Engineer: The target is a Ner winged helix-turn-helix DNA-binding domain-containing protein from Eubacteriales: MGKSDSTGKGMKPEEIRAAMYLNRVKLKDIANDAGVSIGRIHQVIYKIGRNKGYRIRPYIAKAIGKTVEEVWPDETNKESGEACQRACL

The starting design is a 67-residue minibinder: SFEELFEEFKRRGEEEMKESGDAEESFEMVVAYFLYNLRQNGFSDEEVRRQRRAAARWYFRKLRKLN

Predicted complex (target, then binder):
Amino acid sequence: MGKSDSTGKGMKPEEIRAAMYLNRVKLKDIANDAGVSIGRIHQVIYKIGRNKGYRIRPYIAKAIGKTVEEVWPDETNKESGEACQRACL
Amino acid sequence: SFEELFEEFKRRGEEEMKESGDAEESFEMVVAYFLYNLRQNGFSDEEVRRQRRAAARWYFRKLRKLN
Repeated sequence: MGKSDSTGKGMKPEEIRAAMYLNRVKLKDIANDAGVSIGRIHQVIYKIGRNKGYRIRPYIAKAIGKTVEEVWPDETNKESGEACQRACL
Repeated sequence: SFEELFEEFKRRGEEEMKESGDAEESFEMVVAYFLYNLRQNGFSDEEVRRQRRAAARWYFRKLRKLN
């Protein structure tokens, strides 16, 4: 049963947008809930820029009925993903 | 099958065209689901890109005819 959802590889931007469609949630809805701009939500989904948006990720995940770990599982312990961002590179 | 996926996209697309708002955002929402399903059915990256372009052509031609 878990062939299509193997190993928790997370969700690509297009998969997040597909899940948003299924849940009838638009960028503006998530932005309003998180208290940020629509562009900010877009940047986090498409991984644009250097800011990963760790504070915002929970709002996106909640909107599509997933956990942050299901959407962005990071190969390292993601509770401190910023540390991996700097320390690992 | 591809035909079933594309017919579903067209049906959902026509539904999205009824929504007021940004036509590009409406297309992006509905096409994302279609492309996701193509990938789940084993379509290659190249085929997905090709089908995205075809979906866009269909969607905006249909939208234009509704004017």

Where do they meet?

Analyst: The binder's second helix lies along the target's helical stretch from E14 to L22 and reaches the region around K26 and L27. Its first helix also meets the target's Y21. All structures and outcomes here are computed, not measured.

Engineer: Swaps are in binder numbering, and each variant is compared with the baseline, the best design so far. What does Y33L do?

Analyst: It is predicted to weaken binding. Y33, on the second helix, rests against the target's Y21 and L22, and with leucine the complex cannot be modelled reliably. A smaller aliphatic group may cover that patch less well than a ring.

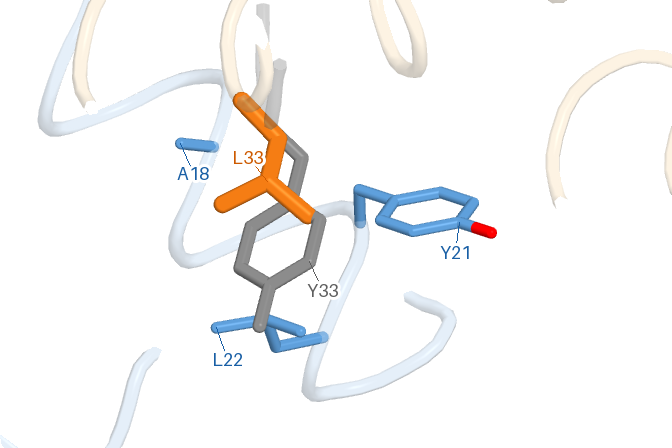
Y33L beside the target's A18, Y21 and L22, with the old side chain gray, the new one orange and target residues blue. The close-ups each come from a single predicted structure, whose polar contacts are dashed; the description keeps to bonds found in a majority of the models.

Engineer: And E25Q, earlier in that helix?

Analyst: Computed binding goes down. E25 forms a salt bridge with the target's R17 and touches its L27. Glutamine keeps the size but loses the charge, which probably explains why the binder's placement becomes uncertain.

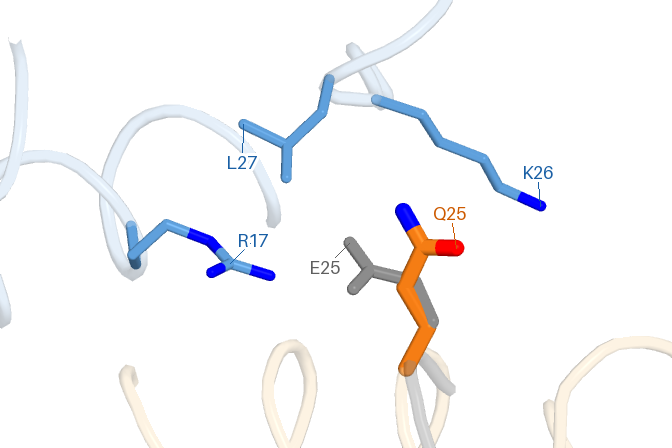
E25Q laid onto the baseline pose, with the target's R17, K26 and L27.

Engineer: What about Y36E?

Analyst: That variant is a poorer predicted binder. Y36 lies against the target's E15 and A18, while the glutamate version finds no dependable fit. A negative charge near the target's E14 and E15 is likely to be repelled.

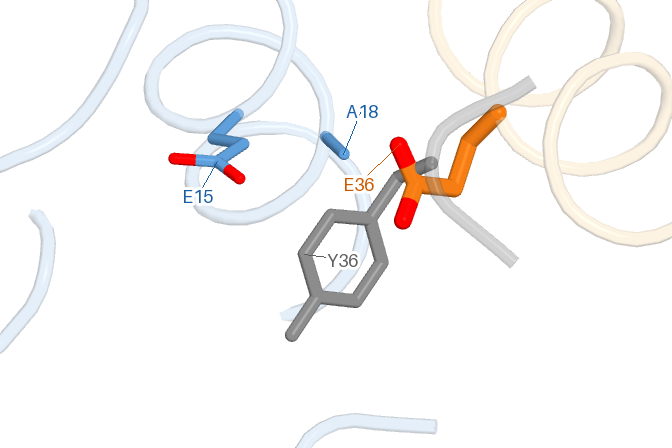
Y36E with the target's E15 and A18.

Engineer: How does A32S fare?

Analyst: It is predicted to be neutral, so alanine stays. A32 touches the target's R17 and A18, and serine keeps only R17. Another small residue seems tolerable here.

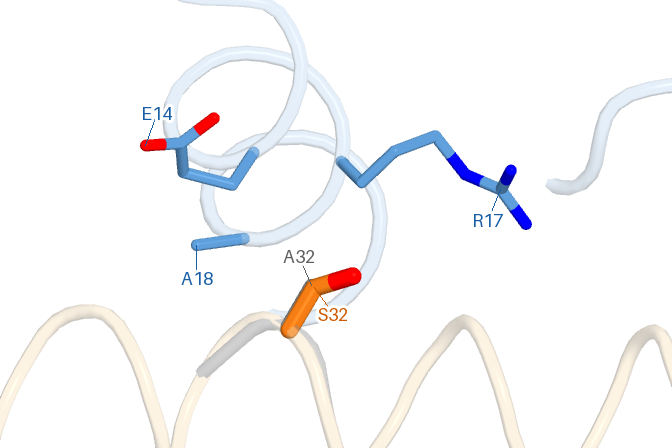
A32S, with the old binder laid onto the new pose, near the target's E14, R17 and A18.

Engineer: What happens with R12M, on the first helix?

Analyst: It is predicted to bind more weakly, with no clear binding geometry. R12 leans on the target's Y21 and hydrogen-bonds to it, although it also sits near the like-charged target R24. Methionine removes that repulsion but presumably cannot replace the hydrogen bond.

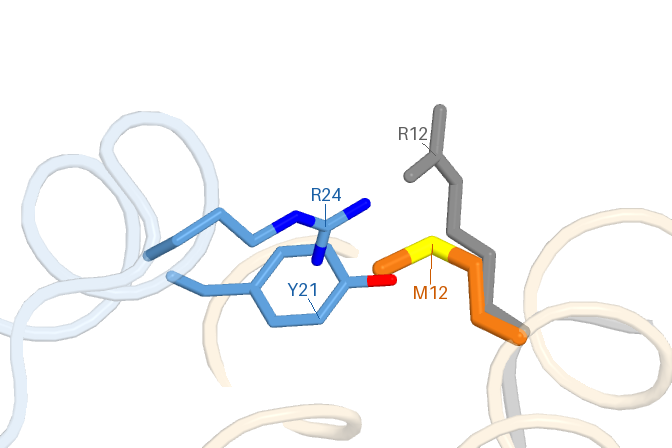
R12M laid onto the baseline pose, with the target's Y21 and R24.

Engineer: And R12F?

Analyst: Computed binding goes down, and the pose is again unresolved. Phenylalanine could in principle stack with the target's Y21, but a ring appears to be no substitute for arginine's reach and polar tip.

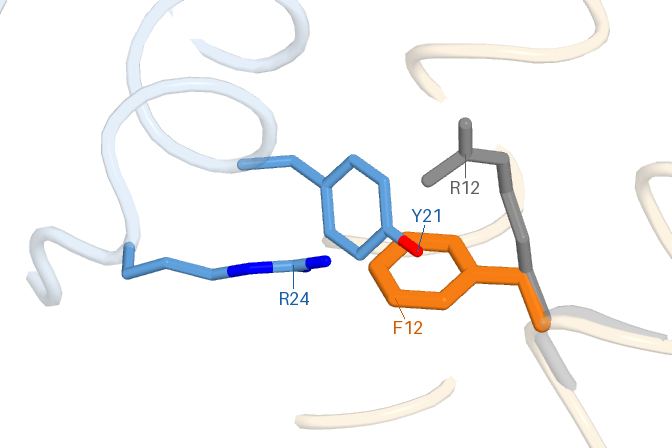
R12F laid onto the baseline pose, with the target's Y21 and R24.

Engineer: What about E16Q together with Y33Q?

Analyst: The pair is predicted to be deleterious. Binder E16 and Y33 both touch the target's Y21, and the variant has no trustworthy placement. Losing the ring at 33 is a plausible cause, but the two effects cannot be separated.

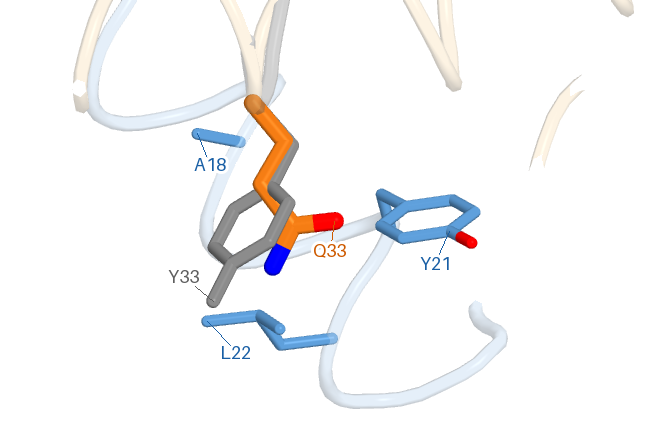
Y33Q in the double variant, laid onto the baseline pose, with the target's A18, Y21 and L22.

Engineer: How about Y36V?

Analyst: It is a far better predicted binder and becomes the baseline. Valine keeps tyrosine's contacts with the target's E15 and A18 and adds E14. A compact, uncharged side chain may let the helices sit together more snugly.

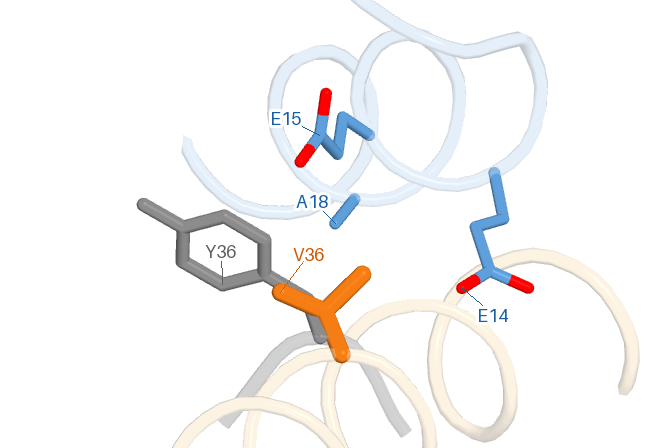
Y36V with the target's E14, E15 and A18.

Engineer: What does E28D do, on the second helix?

Analyst: Computed binding is essentially unchanged, so glutamate stays. Either acid only grazes the target's R17, which suggests that length matters little at this peripheral position.

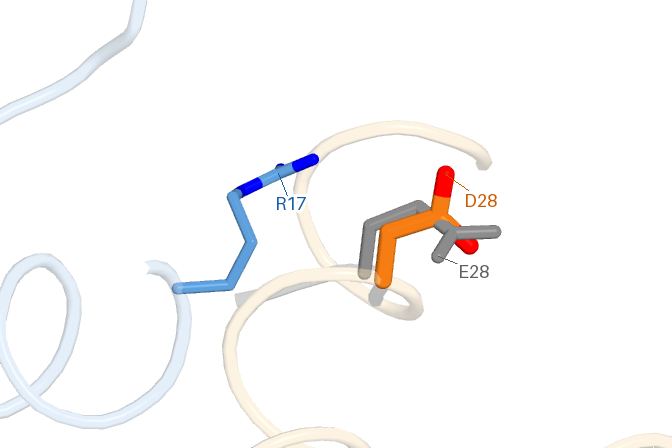
E28D with the target's R17.

Engineer: And its neighbour, M29N?

Analyst: It is predicted to strengthen binding greatly and joins the baseline. Methionine lies against the target's M20, Y21 and K26. Asparagine gives up K26, keeps the others, and hydrogen-bonds to the target's R17 and the backbone of its V25. Binder A32 also gains contact with target E14. The short amide probably satisfies polar groups that methionine cannot.

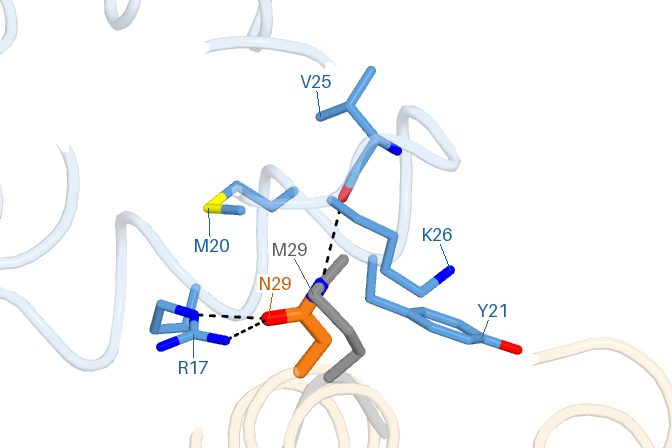
M29N with the target's R17, M20, Y21, V25 and K26.

Engineer: What happens with R12E?

Analyst: Computed binding drops sharply, and no reliable complex emerges. An acid might be expected to attract the target's R24, but arginine's contact and hydrogen bond with target Y21 seem to matter more, as with the other swaps here.

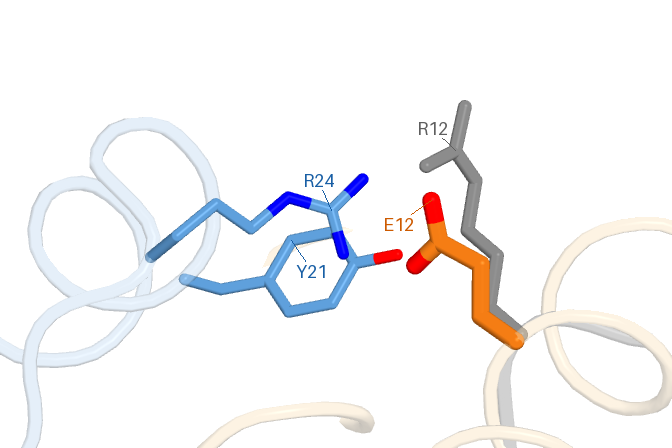
R12E laid onto the baseline pose, with the target's Y21 and R24.

Engineer: How do E7A and E25D fare together?

Analyst: The variant is predicted to bind more tightly, and both swaps carry forward. Position 7, on the first helix, has no lasting target contact with either residue. D25 keeps the salt bridge to the target's R17, the contacts with its K26 and L27, and a hydrogen bond to the L27 backbone. It adds a backbone hydrogen bond with R17. That makes the shorter acid the likelier contributor, though neither swap appears alone.

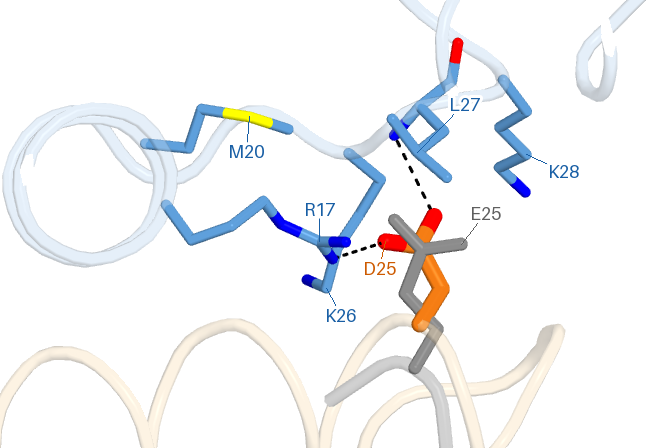
E25D in the double variant, with the target's R17, M20, K26, L27 and K28.

Engineer: What about Y33F with R39N?

Analyst: Together they are predicted to weaken binding. In this baseline Y33 touches the target's A18, Y21 and L22, and phenylalanine loses A18. Further along the helix, R39 rests against the target's E14 and forms a salt bridge with it, whereas asparagine makes no steady contact. Either loss could be responsible.

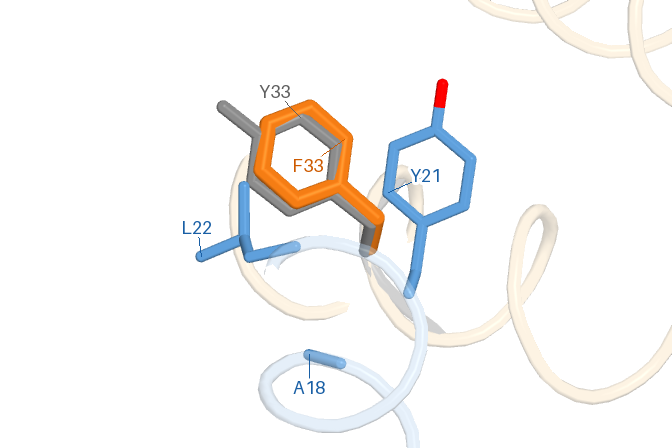
Y33F in the double variant, with the target's A18, Y21 and L22.

Engineer: And Y33W?

Analyst: It is predicted to be neutral, so tyrosine stays. Tryptophan covers the same target residues, A18, Y21 and L22. The patch seems to accept a larger aromatic without rewarding the extra bulk.

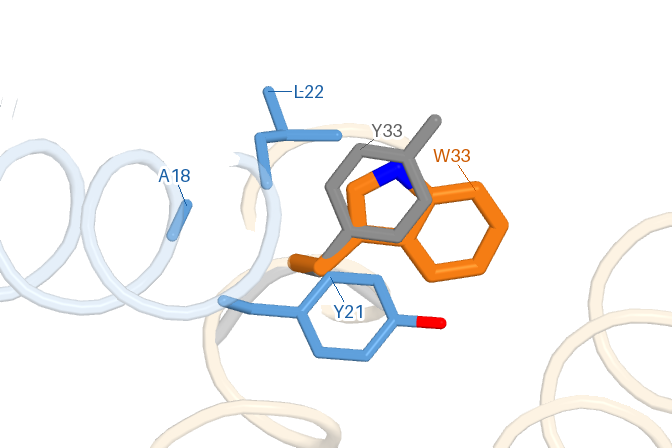
Y33W with the target's A18, Y21 and L22.

Engineer: What does R39K do?

Analyst: It gives a poorer predicted binder. Lysine keeps the salt bridge to the target's E14 but loses the close packing against it. Arginine's broad, flat guanidinium group may therefore offer more than charge.

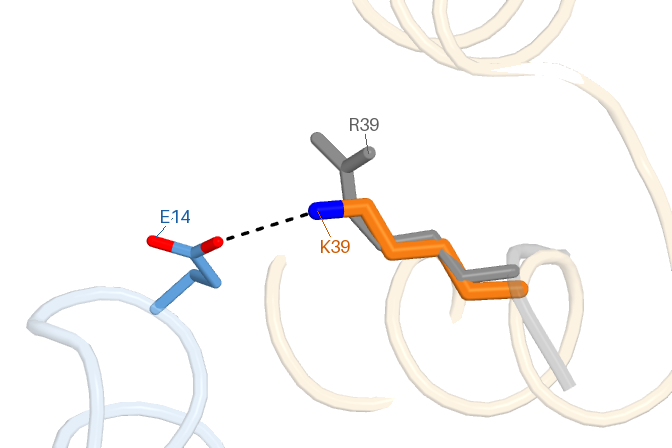
R39K with the target's E14.

Engineer: How about D25Y?

Analyst: It is predicted to be strongly deleterious, and the pose becomes doubtful. Tyrosine cannot make aspartate's salt bridge to the target's R17 and probably crowds its K26 and L27. Like glutamine, it lacks the charge this position appears to need.

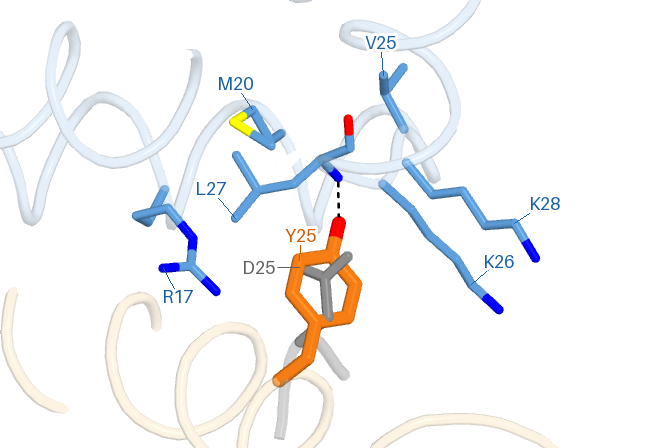
D25Y with the target's R17, M20, V25, K26, L27 and K28.

Engineer: What happens with A32K?

Analyst: It is predicted to bind far more weakly, with no convincing placement. A32 nestles against the target's E14, R17 and A18. That space accepts serine, but a long lysine probably does not fit and would bring positive charge near R17.

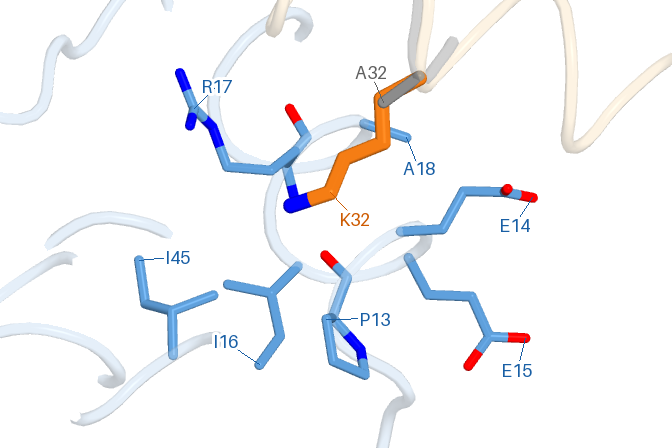
A32K laid onto the baseline pose, near target residues including E14, R17 and A18.

Engineer: And V30M, on the same helix?

Analyst: Computed binding falls steeply. Both residues touch the target's Y21, so that contact does not explain it. Elsewhere, binder S20 gains a hydrogen bond to target K26, but binder E16 loses target Y21 and binder V36 loses target A18. The longer side chain may shift the whole binder.

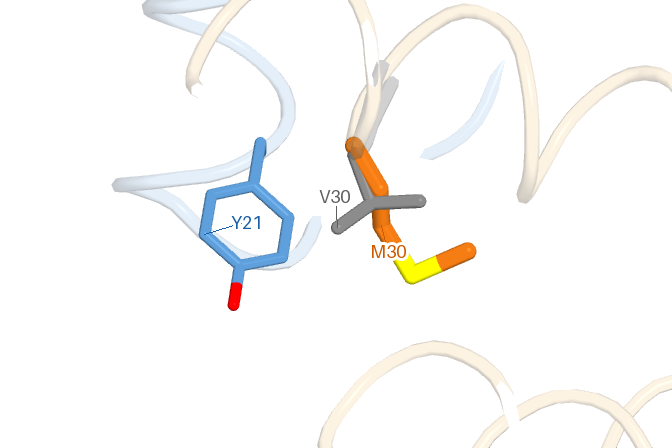
V30M with the target's Y21.

Engineer: What about V36A?

Analyst: It is a much poorer predicted binder. Alanine loses valine's hold on the target's E14, E15 and A18, and binder Y33 also loses A18. Alanine is apparently too small to fill a space where tyrosine may be too bulky.

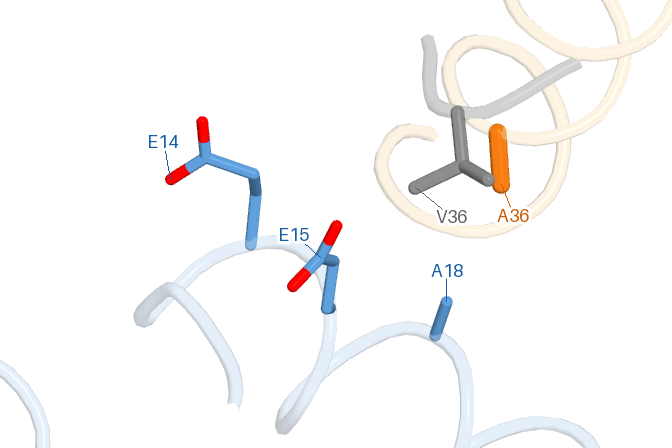
V36A with the target's E14, E15 and A18.

Engineer: Which design comes out best overall?

Analyst: The one carrying E7A, E25D, M29N and Y36V. It is a far better predicted binder than the start, with a confidently modelled interface: SFEELFAEFKRRGEEEMKESGDAEDSFENVVAYFLVNLRQNGFSDEEVRRQRRAAARWYFRKLRKLN

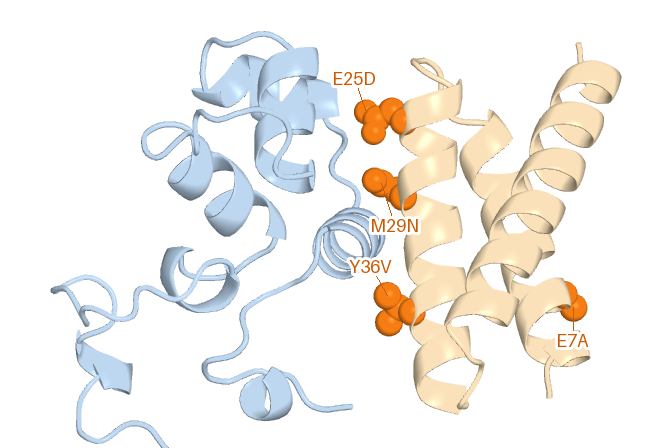
The whole final complex, with the target pale blue, the binder pale orange and side chains that differ from the start as orange spheres.

Engineer: So what does this target want from a binder?

Analyst: The predictions favor short polar side chains around the target's R17: an acid at binder position 25, probably aspartate, and asparagine at 29, both also hydrogen-bonding to the target's backbone.

Around the target's Y21, they favor arginine at binder 12, valine at 30, and tyrosine or tryptophan at 33. Binder E16 also touches Y21 and, in the final model, forms salt bridges with the target's R24 and K26, though its contribution is not isolated.

Near the target's E14, E15 and A18, they favor a small residue at binder 32, valine at 36 and arginine at 39, with binder L35 also touching E14.

They argue against replacing either arginine, removing the charge at 25, lengthening 30 or putting lysine at 32, and against leucine at 33 or glutamate or alanine at 36.